Client: What is the starting design, and how does it sit on its target?

Consultant: It is a 71-residue minibinder against a bacterial abortive infection system antitoxin of the AbiGi family, possibly one domain of it.

Target: MLNHFTKKLSTLISILKDSSFRLSYCSEEFRDENEKIISHAAHPMVCFSEYNEKEIASKNITYGCYCISMKKDWAIKNKLNPVLYVEKNSHIALGLKTLLLRRKKTQKGSSFPRLAVMQIKCFTKHVKGYNSHFDEDNFDFKYENEWRYVPEKKDIGNYYISIDNSRYKQVLEKAKKI

Starting binder: MRRKRKRLRLEPKGDREKAERSVRGLRELKRIMKERLGDSEIGKEMERLINEAISLVREKIIELEFPPDFS

A model of the two together, with the target as the first chain:
Amino acid sequence: MLNHFTKKLSTLISILKDSSFRLSYCSEEFRDENEKIISHAAHPMVCFSEYNEKEIASKNITYGCYCISMKKDWAIKNKLNPVLYVEKNSHIALGLKTLLLRRKKTQKGSSFPRLAVMQIKCFTKHVKGYNSHFDEDNFDFKYENEWRYVPEKKDIGNYYISIDNSRYKQVLEKAKKI
Amino acid sequence: MRRKRKRLRLEPKGDREKAERSVRGLRELKRIMKERLGDSEIGKEMERLINEAISLVREKIIELEFPPDFS
């Protein structure tokens, strides 16, 4: 089950009334092995955590205490992807650094290569880092078991995913800032 | 004389090792993202961009192994 958490009951009810999740701008950064920021931007997405009921009850939840649970086949049908958790000194982290730095040098006006790189960035996250919600260094983000929906550029102006009315509905909210 | 200094040279041992690790990382990233994005247009573009990066890093590795001869 993929769970979308909200802090307010009214947000949950709004999702259900509208049969749609709404995109929020989430700030993501990628750092190299020396903690130098390689990429830092806010990206529109809808975030979910893969937990069962027992896991929800026993774990700290960063995003709120109200949730909408979606079946995994709905997520696959709507092209949600799990987050790849990356150690800063790994081969994958070095590869991603190379890709991001090269894109900055070679990008010339076209938006399609930018969207391809943005998809990689939006589905990758460091394994550990600072979590401001708990004010904790070395927080293990892998514990969140995160899945994300990230729109393609052609969806600009309709930043949402419809959900199955038989169970859940989208929240009607603007891009969220903290 | 001689060598144009505009081109950034990699350090012999450390830079070569980082370049080799980067190629391994790009290959693994490509494998994972291809599985997730499959035949989509965005997935095909992503694969193209990763392959480009691999090719350029491999050219740098070759230059480090076989530096220009000037006898």
């Amino acid at each position: 089950m993929l769970n979308h958490f909200t802090k307010k009951l009214s947000t949950l009810i709004s999702i259900l009334k509208d049969s749609s999740f709404r995109l929020s701008y989430c700030s993501e950064e990628f750092r190299d092995e020396n903690e130098k920021i390689i990429s830092h931007a806010a990206h529109p997405m809808v975030c979910f955590s893969e937990y069962n009921e027992k896991e929800i009850a026993s774990k700290n939840i960063t995003y709120g205490c109200y949730c909408i649970s979606m079946k995994k086949d709905w997520a696959i049908k709507n092209k949600l992807n799990p987050v790849l958790y990356v150690e800063k000194n790994s081969h994958i982290a070095l590869g991603l650094k190379t890709l991001l730095l090269r894109r900055k040098k070679t990008q010339k006006g076209s938006s399609f290569p930018r969207l391809a790189v943005m998809q990689i960035k939006c589905f990758t996250k460091h394994v550990k880092g600072y979590n401001s919600h708990f004010d904790e260094d070395n927080f293990d983000f892998k514990y969140e078991n995160e899945w994300r929906y990230v729109p393609e550029k052609k969806d600009i102006g309709n930043y949402y995913i419809s959900i199955d009315n038989s169970r859940y509905k989208q929240v009607l909210e603007k891009a969220k800032k903290i | 004389m001689r060598r144009k200094r505009k081109r950034l040279r990699l350090e012999p041992k450390g830079d070569r090792e980082k370049a080799e690790r980067s190629v391994r990382g790009l290959r693994e990233l490509k494998r994972i993202m291809k599985e997730r994005l499959g035949d989509s247009e965005i997935g095909k573009e992503m694969e193209r961009l990763i392959n480009e990066a691999i090719s350029l890093v491999r050219e740098k590795i070759i230059e480090l192994e076989f530096p220009p001869d000037f006898s």

All structures and changes in binding here are predicted, not measured. The binder's second helix runs along target H91, L94 and G95 toward L84 and P82. Its third helix lies against target F112, P113, A116 and R102. Both reach target I120.

Client: Does the variant with R to Q at position 21 and S to T at position 22 lose affinity?

Consultant: No, it is predicted to gain affinity and becomes the current lead. On the second helix, Q21 keeps target H91 but gives up arginine's contact with L94 and hydrogen bond to the N89 backbone. T22 still touches target L94 but loses serine's hydrogen bond to T98, while binder L26 shifts from target T98 to L99. These contacts don't explain the gain, and neither substitution can be credited alone.

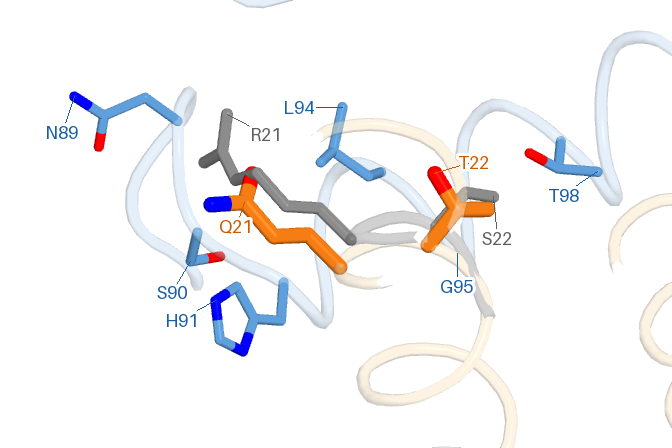
Substitutions at binder positions 21 and 22 near target H91, L94 and T98, with old side chains gray, new ones orange and target residues blue. In every panel, a dashed line is a polar contact in that particular model; some don't hold up in repeat predictions, and the text doesn't count them.

Client: Is M to Q at position 46 likely to hurt the interaction?

Consultant: Yes, it likely hurts badly, and no reliable pose emerges. M46, on the third helix, rests against target I120. Glutamine is similar in length, but its polar amide probably suits that greasy surface poorly.

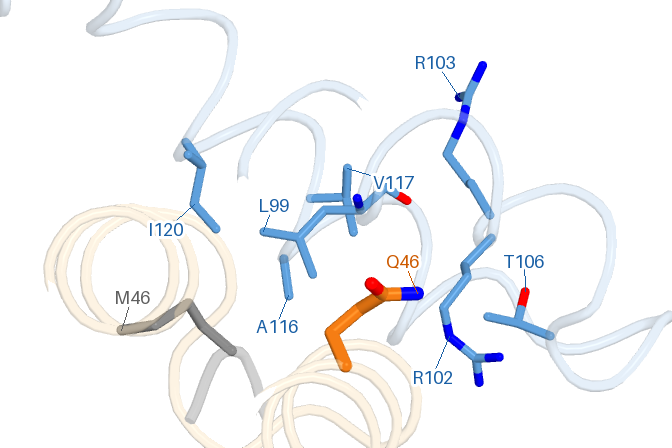
M to Q at position 46, overlaid on the lead's pose, near target A116, V117 and I120.

Client: Does I to L at position 42 weaken or strengthen binding?

Consultant: It weakens predicted binding. On the third helix, I42 touches target F112, L115, A116 and Q119, and leucine keeps all but F112. Binder M46 gains target A116, but binder L29 loses target L96. Both side chains are hydrophobic, so branching shape seems to matter.

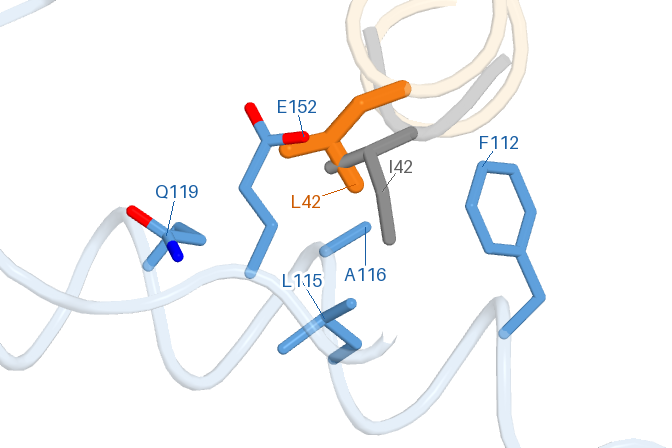
I to L at position 42, near target F112, L115, A116 and Q119.

Client: Does A to Y at position 53 bind more tightly than the current lead?

Consultant: No, modelled binding is far weaker, with no dependable placement. A53, on the third helix, only grazes target T98, L99 and R102. That may look like space to fill, but a tyrosine ring probably needs more room.

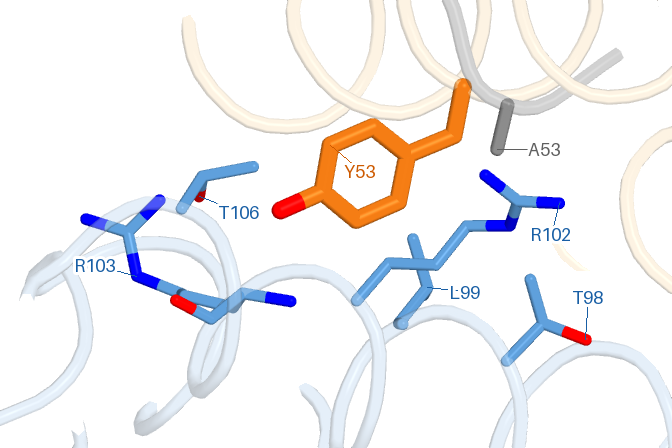
A to Y at position 53, near target T98, L99 and R102.

Client: Does pairing L to F at position 37 with M to Q at position 46 cost affinity?

Consultant: Yes, the predicted loss is large, and the pose is uncertain. L37, on the second helix, just brushes target Q119. Glutamine in place of M46, beside target I120, does comparable damage alone, so this says little about the phenylalanine.

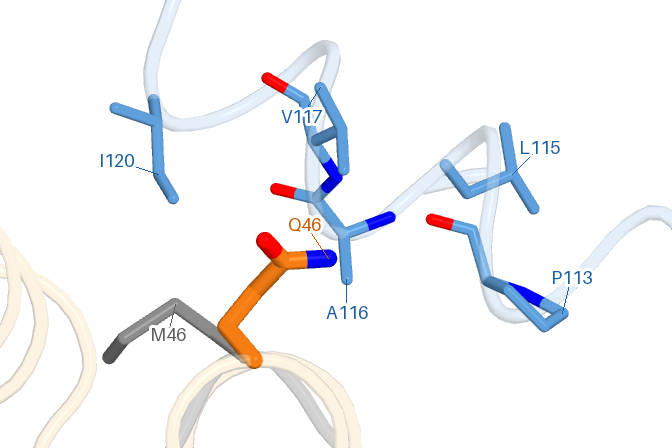
M to Q at position 46, overlaid on the lead's pose, near target A116 and I120.

Client: Would L to H at position 26 with I to F at position 42 harm the interaction?

Consultant: Yes, it is expected to do severe harm, leaving no convincing pose. L26 lies against target G95 and L99, where histidine may be too polar. A phenylalanine replacing I42 may crowd target F112, L115 and A116. Either could be responsible.

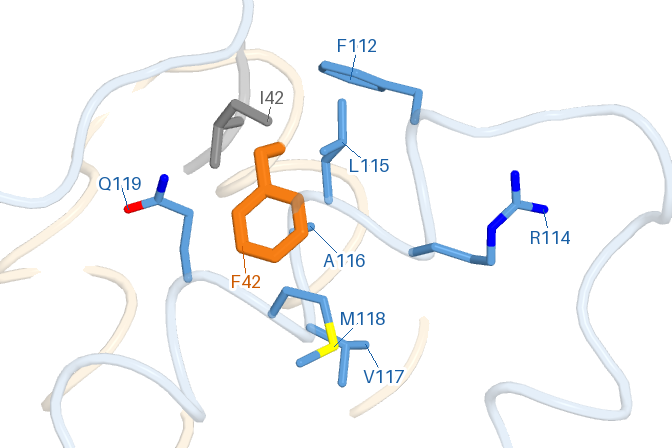
I to F at position 42, overlaid on the lead's pose, near target F112, L115 and A116.

Client: Which way does binding move with R to W at position 36 and I to L at position 42?

Consultant: It weakens sharply in the prediction, and the binder finds no settled position. R36, on the second helix, lies along target N81 and P82 and hydrogen-bonds to the P82 backbone, which a rigid tryptophan may struggle to match. Leucine at 42 alone costs less, suggesting that tryptophan adds to the damage.

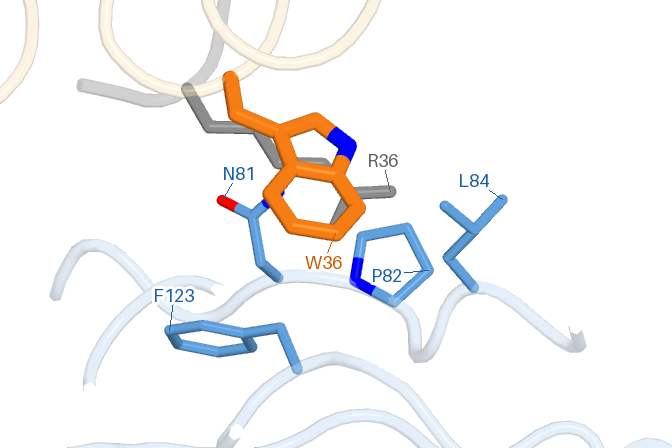
R to W at position 36, near target N81, P82 and L84.

Client: Does M to F at position 33 with M to N at position 46 bind more tightly than the current lead?

Consultant: No, computed binding is much weaker, without a trustworthy pose. The two methionines meet target I120 from different helices. Asparagine is short and polar, so it plausibly shares glutamine's problem at 46. The effect of F33 can't be separated.

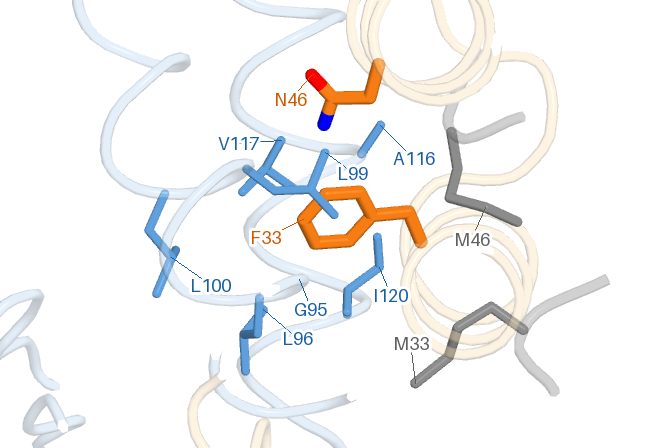
Substitutions at positions 33 and 46, overlaid on the lead's pose, near target L96, A116 and I120.

Client: Is affinity lost with Q to R at position 21 and L to Y at position 26?

Consultant: Yes, a large loss is predicted, with no clear docking arrangement. Arginine, beside target H91, is already accommodated in the starting design, so suspicion falls on tyrosine. Target G95 has no side chain, letting the helices approach closely, and a ring may not fit where leucine does.

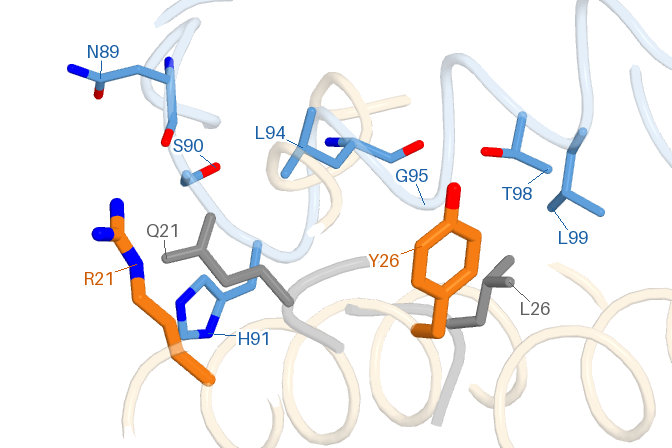
Substitutions at positions 21 and 26, overlaid on the lead's pose, near target H91, G95 and L99.

Client: Are R to A at position 36 and I to E at position 50 likely to hurt together?

Consultant: Yes, they likely hurt greatly, and the complex can't be placed reliably. Alanine lacks arginine's reach to the target P82 backbone. Glutamate puts a charge where I50, on the third helix, covers hydrophobic target L99. Both are plausible causes.

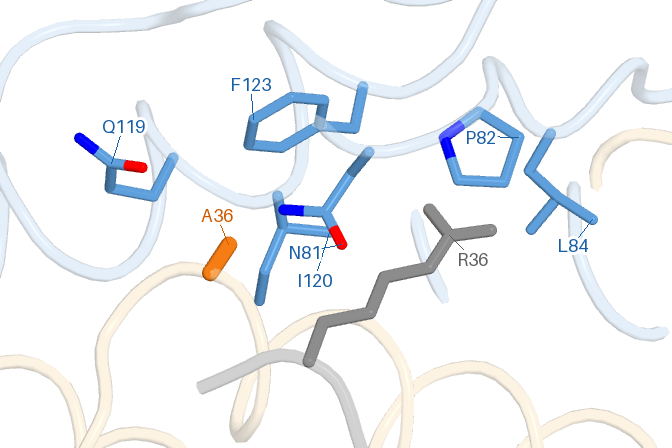
R to A at position 36, overlaid on the lead's pose, near target N81 and P82.

Client: Does L to K at position 49 weaken or strengthen binding?

Consultant: It greatly weakens modelled binding and leaves the pose in doubt. L49, on the third helix, sits against the nonpolar ring of target P113. Lysine probably packs less snugly there and brings a charge that is costly to bury.

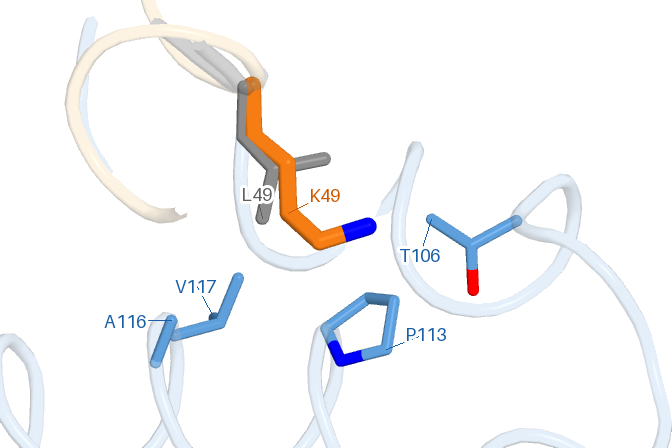
L to K at position 49, overlaid on the lead's pose, near target P113, A116 and V117.

Client: Does L to F at position 37, by itself, bind more tightly than the current lead?

Consultant: Yes, it is predicted to bind far more tightly and becomes the current lead. Where leucine skims target Q119, phenylalanine reaches target F123, and binder M46 gains target A116 and Q119. Covering that aromatic side chain probably extends the hydrophobic interface.

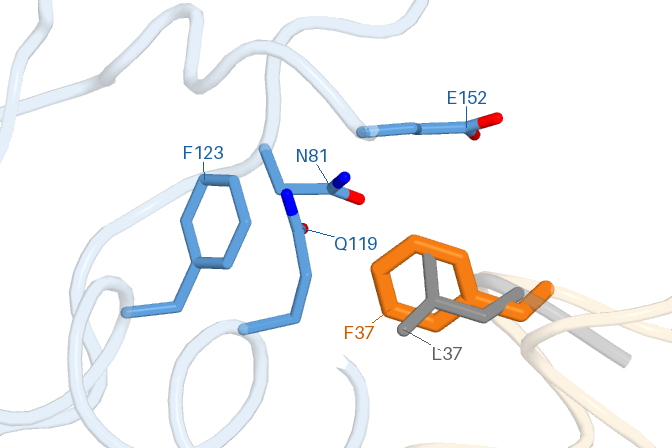
L to F at position 37, near target Q119 and F123.

Client: Does the variant with R to P at position 36 lose affinity?

Consultant: Yes, predicted affinity falls steeply. Proline still touches target N81 but loses both the packing against P82 and the hydrogen bond to its backbone. It may also distort the binder's helix.

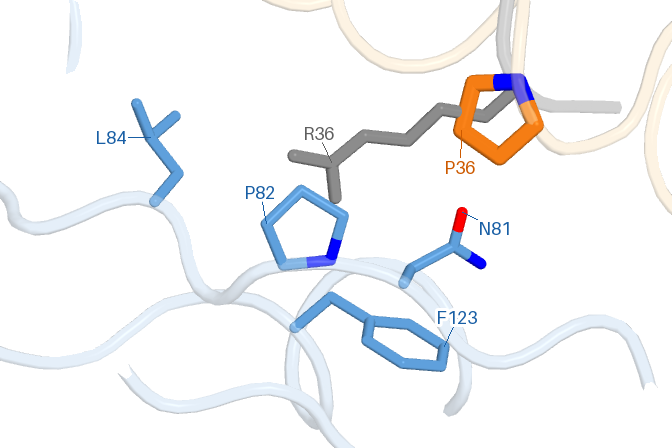
R to P at position 36, near target N81 and P82.

Client: Is M to W at position 33 with F to K at position 37 likely to hurt?

Consultant: No, it should help, by the prediction, and this variant becomes the current lead. W33 keeps methionine's contact with target I120 and adds F123. K37 gives up F123 and forms a salt bridge with target E152, while binder I42 trades target Q119 for E152. Tryptophan seems to take over the aromatic contact, freeing position 37 for a charge pair, though neither substitution is isolated.

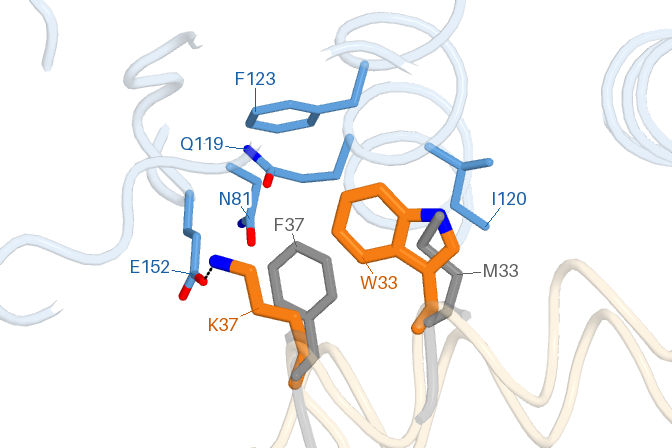
Substitutions at positions 33 and 37, near target I120, F123 and E152.

Client: Does R to Q at position 36 weaken or strengthen binding?

Consultant: It weakens computed binding by a wide margin. Glutamine touches and hydrogen-bonds to target N81 but, like proline, loses P82. Since glutamine suits helices, the missing reach to P82 is a likelier shared explanation than helix distortion.

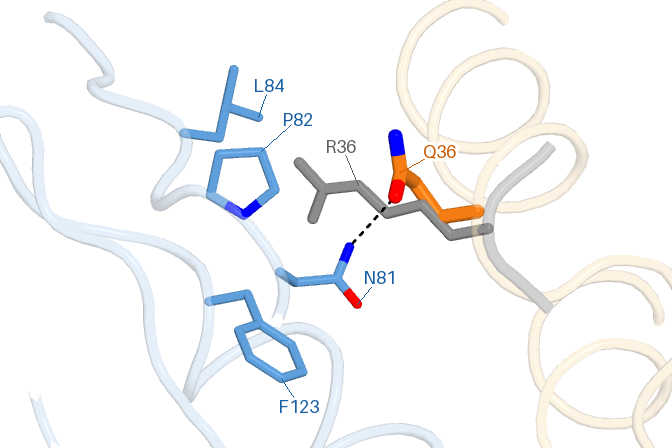
R to Q at position 36, near target N81 and P82.

Client: Does E to Q at position 52 bind more tightly than the current lead?

Consultant: No, expected binding is far weaker, and no firm pose remains. E52, on the third helix, forms a salt bridge with target R102. Glutamine keeps nearly the same shape without the charge, suggesting that the charge itself matters.

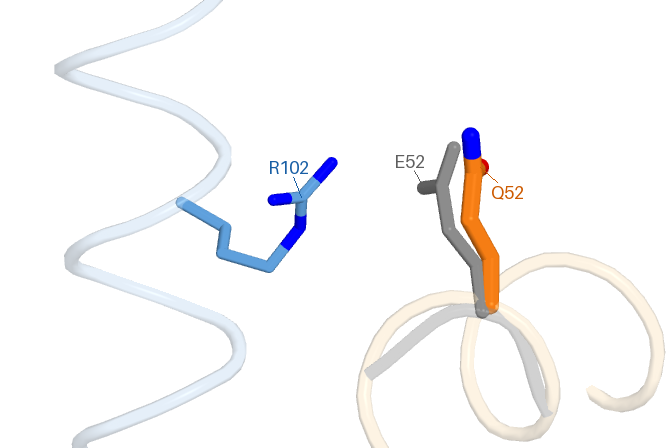
E to Q at position 52, overlaid on the lead's pose, beside target R102.

Client: Which design comes out best overall?

Consultant: The current lead, carrying Q21, T22, W33 and K37. Its predicted binding is far better than the starting design's, and its interface is modelled with confidence.

Final binder: MRRKRKRLRLEPKGDREKAEQTVRGLRELKRIWKERKGDSEIGKEMERLINEAISLVREKIIELEFPPDFS

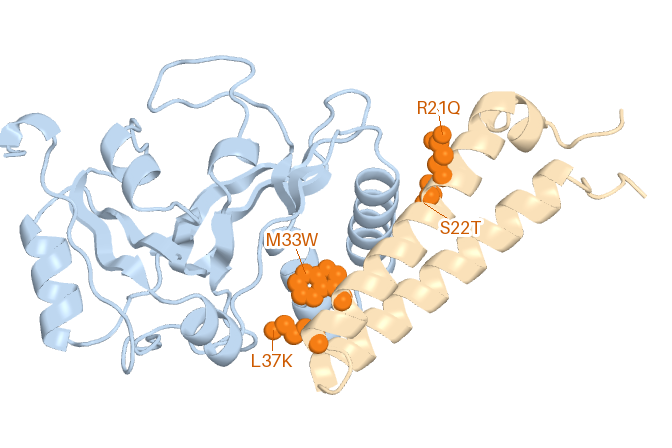
The final complex, with the target pale blue, the binder pale orange and side chains that differ from the start as orange spheres.

Client: What does this target want from a binder?

Consultant: The predictions favor a closely fitted hydrophobic center: binder I42 against target F112, M46 against I120, L49 against P113 and, less certainly, L26 and I50 against L99. They also favor an aromatic side chain reaching target F123, either F37 or W33 paired with K37.

Around that center, they favor binder R36 reaching the target P82 backbone, E52 pairing with R102 and, alongside W33, K37 pairing with E152. Q21 and T22 are favored together near target H91 and L94.

They disfavor polar or charged replacements at 46 and 49, leucine at 42, a bulky ring at 53 and probably at 26, and removing either the arginine at 36 or the negative charge at 52.